Designing a minibinder against RNA 2',3'-cyclic phosphodiesterase

The target is RNA 2',3'-cyclic phosphodiesterase from Marinobacter.

Target sequence: MARLFLGLELPNRVKSNLLEVRETTSGVKGARWQSASQLHLTLVFLGEVNEERMFQLKDALDGNLATVFDLWIEGVGCFGAPSSPRNLWAGTFPEAPVAALHDELRRRLETVGFEFEARRFRPHITLARFRRHSGSVEALLDQWHSEAFGCFPVQEVALFQSTLKPDGSEYTVKERFPLSEPD

Starting binder sequence: GEPVISPETREKLEAFKARMREAYEEFERLRREGASVEEVEAPAEEQEAAARRFSADELEQMKEVLELQLGSPAMRMAGSAVLIALRKAR

In silico complex, binder last:
């Protein structure tokens, strides 16, 4: 059994820019910041997957997932109230191709028996998570809400394995599924 | 109002926009040819680095103009590079 999700890796240049939010923001009570190795965009959460399901997953995702597209990482927002957030995130532009990729991945995985909750997909990159009794991020959002972090081509989807370690989750790439080039 | 930009800074902005269009074209070409992630990233890295050579005042002026011109991928790349450079200059 392996805890898996599908997502996008980020170039080191974009990760370095994202880490500046933590480096220039002091005093946010309760923030647990993502490290460079933890920064990613989640497309589809899979949960615990055994080896047989892994084969089915790889076969279902073979070929023609989407056409390569450019993605800008920009803006900072939060889930939860800004005075007591649950999650601080960086946004993306444009959303439509990311949402289409999310939908296509889910559609293919449903053909091999994966089941997904009916939830709105909101593409984002988690920068920090907050435990109960978090401090406000209002000042941080005033500073960062319209900042830019770079752009990159989305050329592939990665299959990540998540492993809980004493210092937090560790992510490793198990497989990569290339996107198609435009004609 | 209209963005305020000196003639010297506008000339620099137009040159930067031209280089950004070239960088975006190179980035697309490398992607189509199956170049490595590192190779595809190099044109963007070069232009982000080049933007840091402008002064904070020049970058503020460029930012205001570019906010009105984000209709193409190359111009959105240019806007992103200027915003990143301005943040590092402050």

All structures and binding changes described here are computed predictions, not laboratory measurements.

Q: The starting binder is our first working design. What does P73L, in its fourth helix, do?

A: Computed binding stays about the same. The binder's Pro73 rests against the target's Trp72, and so does Leu73. Elsewhere, binder Arg31 loses touch with target Gln155, and binder Glu45 with target Arg13. The larger hydrophobic side chain brings no evident benefit, so Pro73 stays.

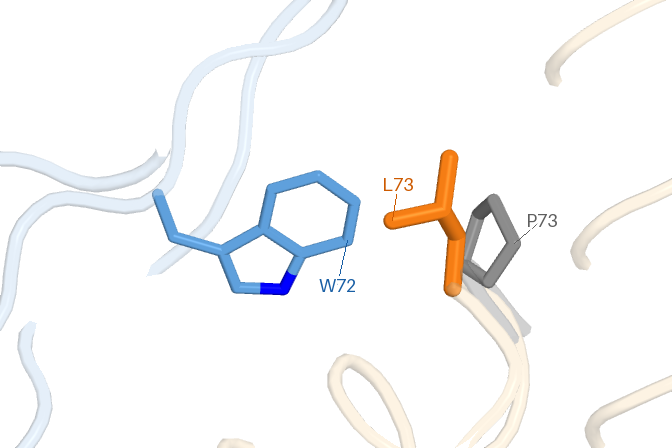
P73L beside target Trp72, with the old side chain in gray, the new one in orange and the target in blue. In every panel, a dashed line is a polar contact in that particular model; the discussion ignores those that don't recur across predictions.

Q: What happens with E48R, in the binder's second helix?

A: The variant is predicted to bind more weakly. The binder's Glu48 lies against the target's Arg13 and forms a salt bridge with it. With Arg48 the binder cannot be placed reliably, so its new contacts are unknown, but putting a positive charge beside another is a likely cause. The edit is dropped.

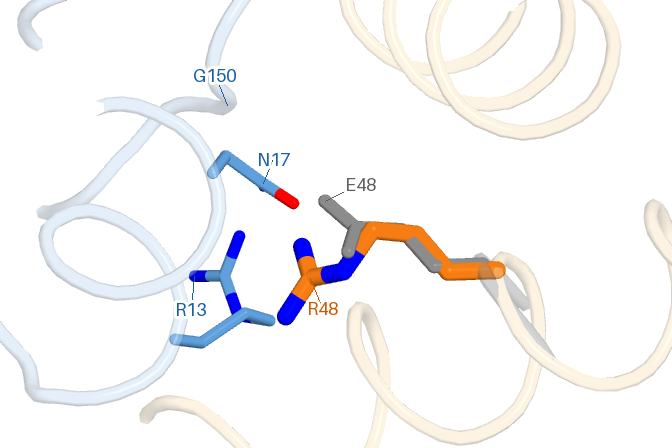
E48R laid onto the working design's pose, with target Arg13, Asn17 and Gly150.

Q: How does K88L, near the end of the fourth helix, fare?

A: Computed binding goes down. The binder's Lys88 pairs with Glu20 on a target helix, whereas the leucine variant has no dependable predicted position. Leucine cannot form a salt bridge, which probably explains the loss. The working design keeps Lys88.

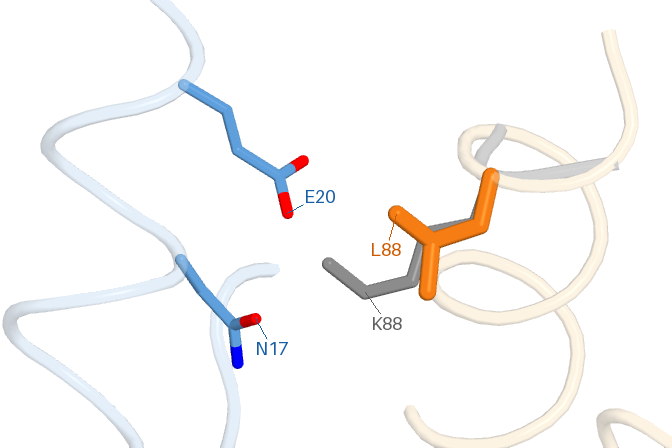
K88L overlaid on the working design's pose, with target Asn17 and Glu20.

Q: And R87D, one position earlier?

A: This edit is predicted to diminish binding. The binder's Arg87 forms salt bridges with the target's Glu20 and Glu147, leans on Trp144 and Glu147, and hydrogen-bonds to the backbone of Ala148. The variant's placement is uncertain, but aspartate seems both too short for these contacts and ill suited to acidic neighbors. Arg87 remains.

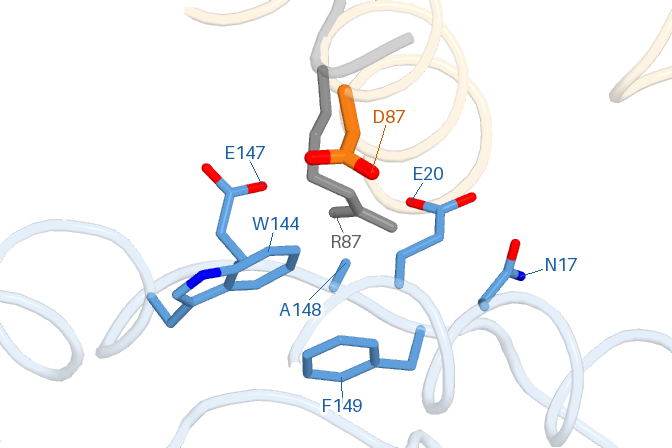
R87D laid onto the working design's pose, with target residues including Glu20, Trp144, Glu147 and Ala148.

Q: What does I84A do on the same helix?

A: Predicted binding weakens. The binder's Ile84 nestles against the target's Asn17, Ala148 and Phe149, and with alanine no trustworthy arrangement of the complex emerges. A lone methyl group presumably fills too little of that space. The step is discarded.

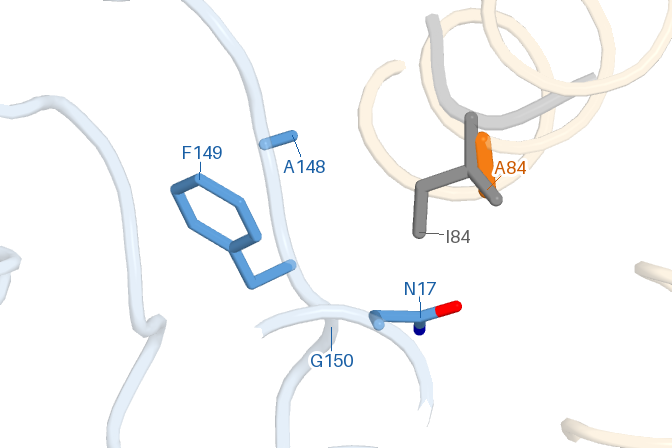
I84A overlaid on the working design's pose, with target Asn17, Ala148, Phe149 and Gly150.

Q: What comes of V37K, in the second helix?

A: Computed binding goes up sharply. The binder's Val37 makes no consistent contact, while Lys37 forms salt bridges with the target's Glu9 and Glu156. It also comes near the target's positive Arg176, but attraction to the acidic residues appears to outweigh that repulsion. V37K joins the working design.

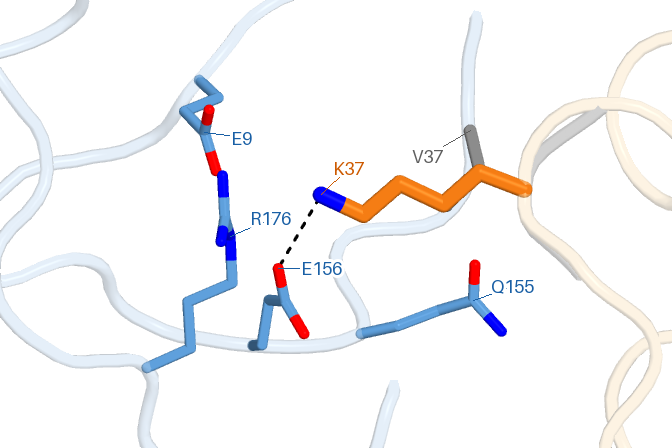
V37K with target Glu9, Gln155, Glu156 and Arg176.

Q: What about F27E + I84V, in the first and fourth helices?

A: The pair is predicted to bind far more weakly. The binder's Phe27 covers the target's Asp70, Phe152 and Pro153, but Glu27 finds no lasting partner. Binder Ile84 touches target Ala148 and Phe149 in the working design, and Val84 keeps only Phe149.

The changes spread. Binder Tyr24, Arg31 and Val40 lose contacts with target Asp70, Val68 and Pro153 respectively, and binder Glu28 approaches the target's similarly charged Glu181. New contacts from binder Glu48 to target Asn17 and from binder Pro73 to target Asp70 evidently do not compensate. Lost packing may contribute, but the blame cannot be assigned to either edit, and neither is kept.

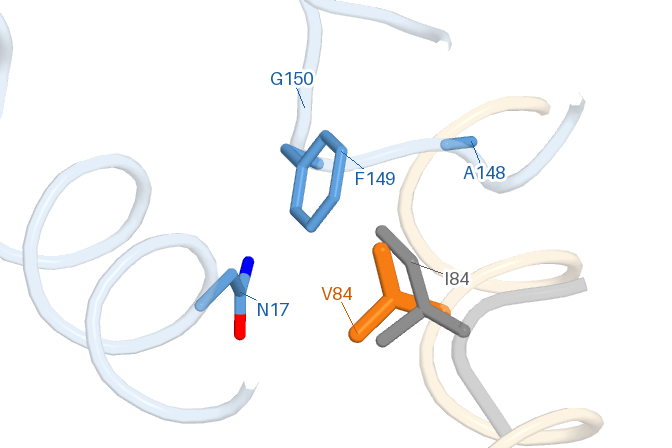
I84V with target Asn17, Ala148, Phe149 and Gly150.

Q: How does the design respond to Y24R, in the first helix?

A: Computed binding falls. The hydrogen bond from binder Tyr24 to target Asp70 becomes a salt bridge from Arg24, while binder Val40 comes away from target Pro153. The aromatic ring may seat this region better than a flexible arginine does, so a new salt bridge need not be a net gain. Tyr24 stays.

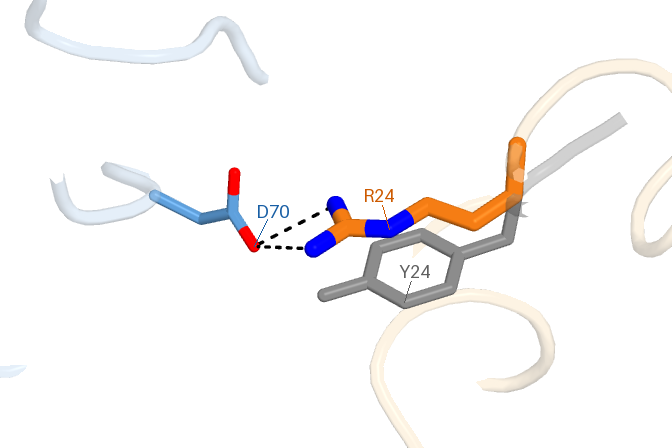
Y24R with target Asp70.

Q: What is the effect of P73I, in the fourth helix?

A: It is predicted to diminish binding greatly. The binder's Ile73 rests on target Trp72 just as proline does, while binder Glu41 loses its salt bridge to target Arg13. The local contacts do not explain why isoleucine costs so much when leucine, tried before V37K, is neutral. Pro73 is retained.

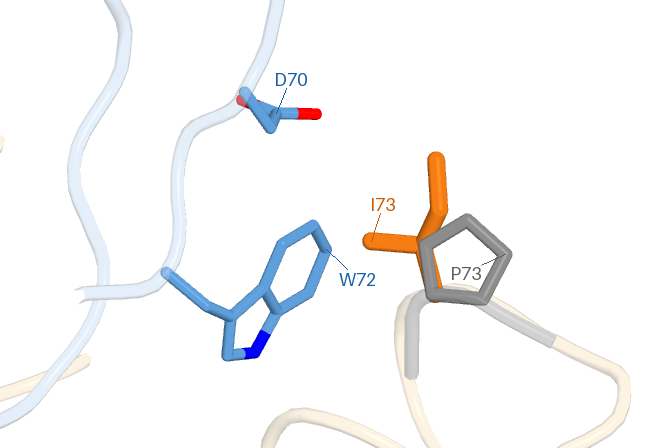
P73I with target Asp70 and Trp72.

Q: What follows from K37P, in the second helix?

A: Computed binding goes down steeply. The salt bridges from binder Lys37 to target Glu9 and Glu156 vanish, and Pro37 offers no stable contact in return. Binder Arg31 also parts from target Glu181. Like valine, proline lacks the charge and reach that seem to matter here. Lys37 stays.

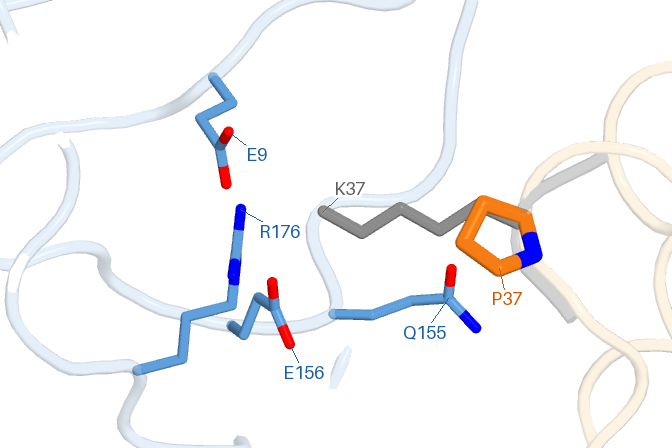
K37P with target Glu9, Gln155, Glu156 and Arg176.

Q: How does E41D, a turn further along that helix, compare?

A: This variant is predicted to bind more tightly. Like glutamate, the binder's Asp41 sits against target Pro11 and forms a salt bridge with Arg13. Nearby, binder Glu48 gains a hydrogen bond to target Asn17. The shorter acid may let the helix settle more favorably while preserving the charge pair. E41D is carried forward.

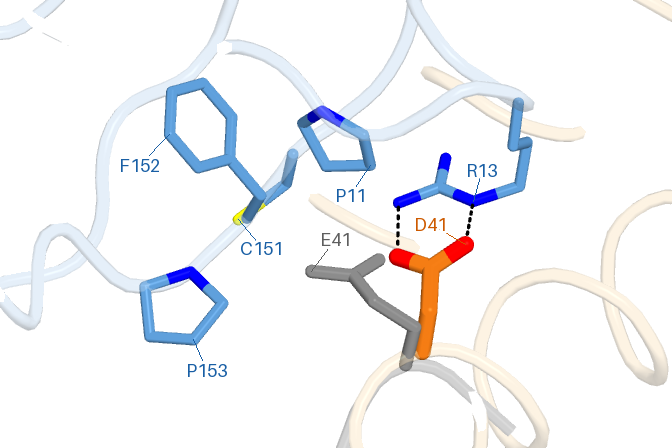
E41D with target Pro11, Arg13, Cys151, Phe152 and Pro153.

Q: Staying on the second helix, what does E48Q do?

A: Computed binding drops. The binder's Gln48 still lies against target Arg13 and hydrogen-bonds to Asn17, but the salt bridge to Arg13 becomes an ordinary hydrogen bond. Glutamine is nearly the same size as glutamate, which points to the missing charge as the cause. The edit is set aside.

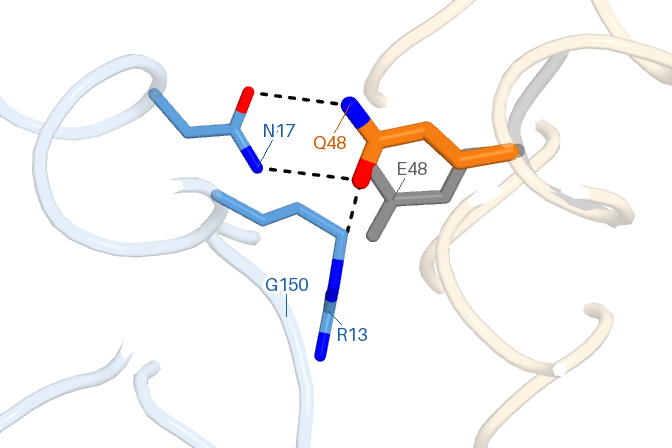
E48Q with target Arg13, Asn17 and Gly150.

Q: And what of D41S?

A: Much weaker binding is predicted. The binder's Ser41 only grazes target Pro11 and Arg13, giving up aspartate's packing and salt bridge. Binder Glu48 loses its hydrogen bond to target Asn17, and binder Met77 leaves target Trp72. New salt bridges from binder Arg31 to target Asp70 and from binder Glu45 to target Arg13 do not make up the difference. Position 41 seems to need an acid of its own, and Asp41 stays.

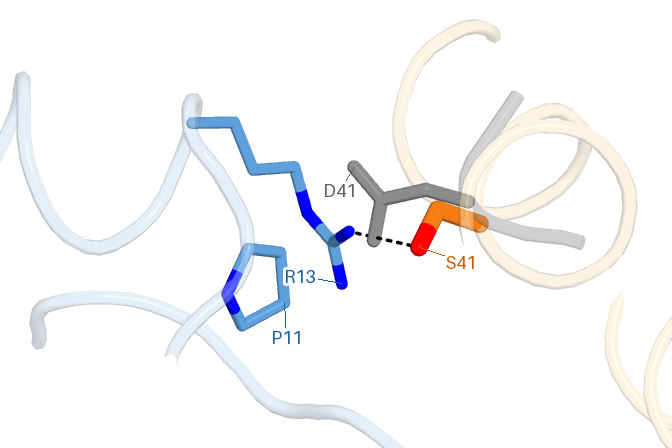
D41S with target Pro11 and Arg13.

Q: What happens with F27Q + L83K, in the first and fourth helices?

A: Together they are predicted to boost binding. The binder's Phe27 lies against target Asp70 and Pro153, whereas Gln27 merely brushes Pro153. Binder Lys83 keeps leucine's contact with target Ala148 and adds a hydrogen bond to the backbone of Ser146. Elsewhere, binder Arg32 meets target Glu181, and binder Met77 loses target Trp72.

Lysine's amino group suits an exposed loop backbone and could account for the gain, but neither edit is tested alone. Both enter the working design.

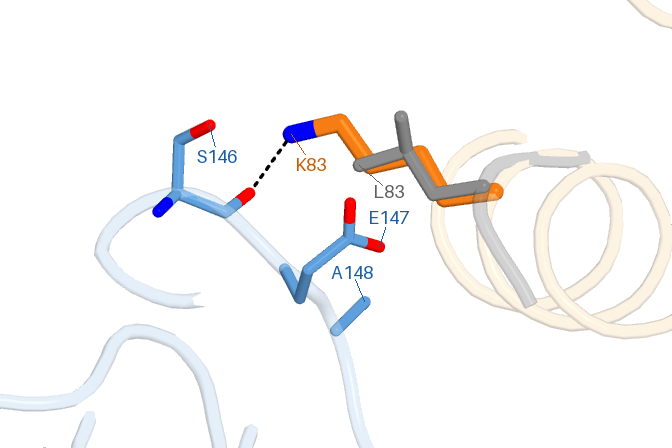
L83K with target Ser146, Glu147 and Ala148.

Q: Where does E48D, in the second helix, leave the design?

A: Computed binding is essentially unchanged. The binder's Asp48 keeps the salt bridge to target Arg13, though it loses glutamate's packing there and the hydrogen bond to Asn17. Taken with the arginine and glutamine variants, this suggests that charge matters more than length at this position. The working design keeps Glu48.

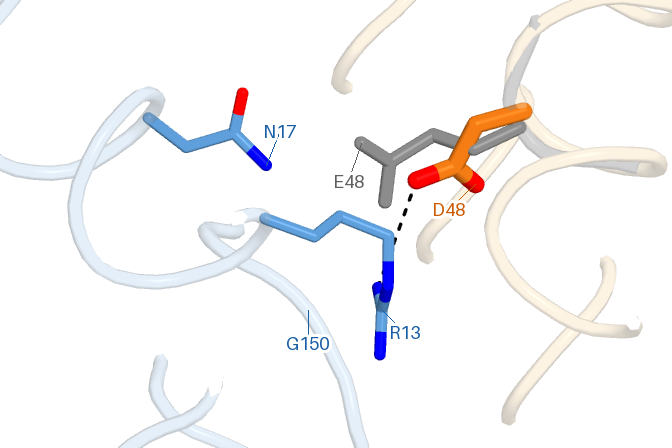
E48D with target Arg13, Asn17 and Gly150.

Q: How does R32D + V40E, in the first and second helices, turn out?

A: This step is predicted to diminish binding substantially. The binder's Arg32 rests on target Glu181 and hydrogen-bonds to the backbone of Pro182, while Asp32 instead puts a negative charge near Glu181. Binder Val40 makes only glancing contact with target Pro153 and Gln155, and Glu40 gains a hydrogen bond to Gln155. Repulsion at position 32 is a plausible cause, but the effects cannot be separated. Both edits are dropped.

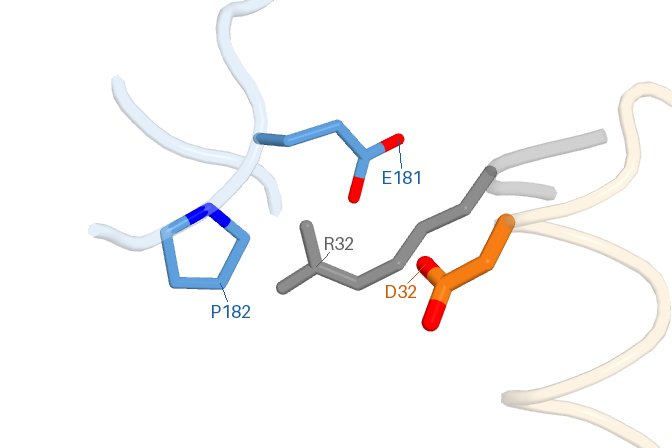
R32D with target Glu181 and Pro182.

The best design overall carries F27Q + V37K + E41D + L83K and is predicted to bind far more tightly than the starting binder.

Final sequence: GEPVISPETREKLEAFKARMREAYEEQERLRREGASKEEVDAPAEEQEAAARRFSADELEQMKEVLELQLGSPAMRMAGSAVKIALRKAR

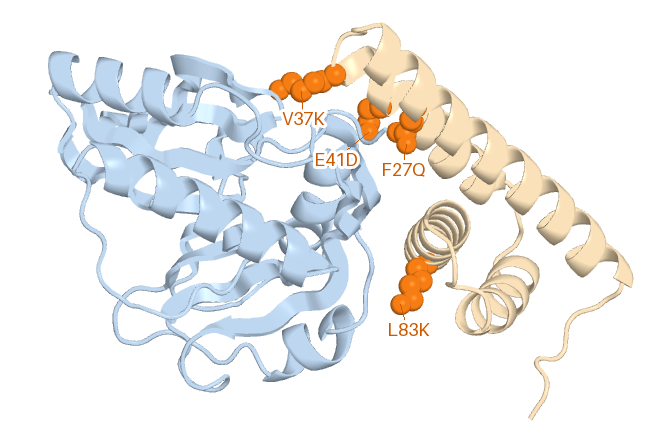
The whole final complex, with the target in pale blue, the binder in pale orange and the side chains that differ from the start as orange spheres.

For this target, the predictions favor charges matched to each local patch. On the binder's second helix, that means lysine at 37 for the target's Glu9 and Glu156, and acids at 41 and 48 for its Arg13. Aspartate is preferred at 41, while either acid serves at 48.

On the fourth helix, they favor positive Arg87 and Lys88 facing the target's Glu20, with Arg87 also reaching Glu147. Position 84 appears to want a bulky hydrophobic side chain such as isoleucine against target Ala148 and Phe149, and Pro73 suits the target's Trp72. On the first helix, tyrosine at 24 is preferred to arginine opposite target Asp70. The binder's Gln27 and Lys83 are supported only as a pair, as is keeping Arg32 and Val40.

The predictions argue against removing or reversing the matched charges, shrinking binder Ile84 to alanine, or placing isoleucine at 73. They also disfavor F27E + I84V and R32D + V40E, both of which introduce acids near acidic parts of the target.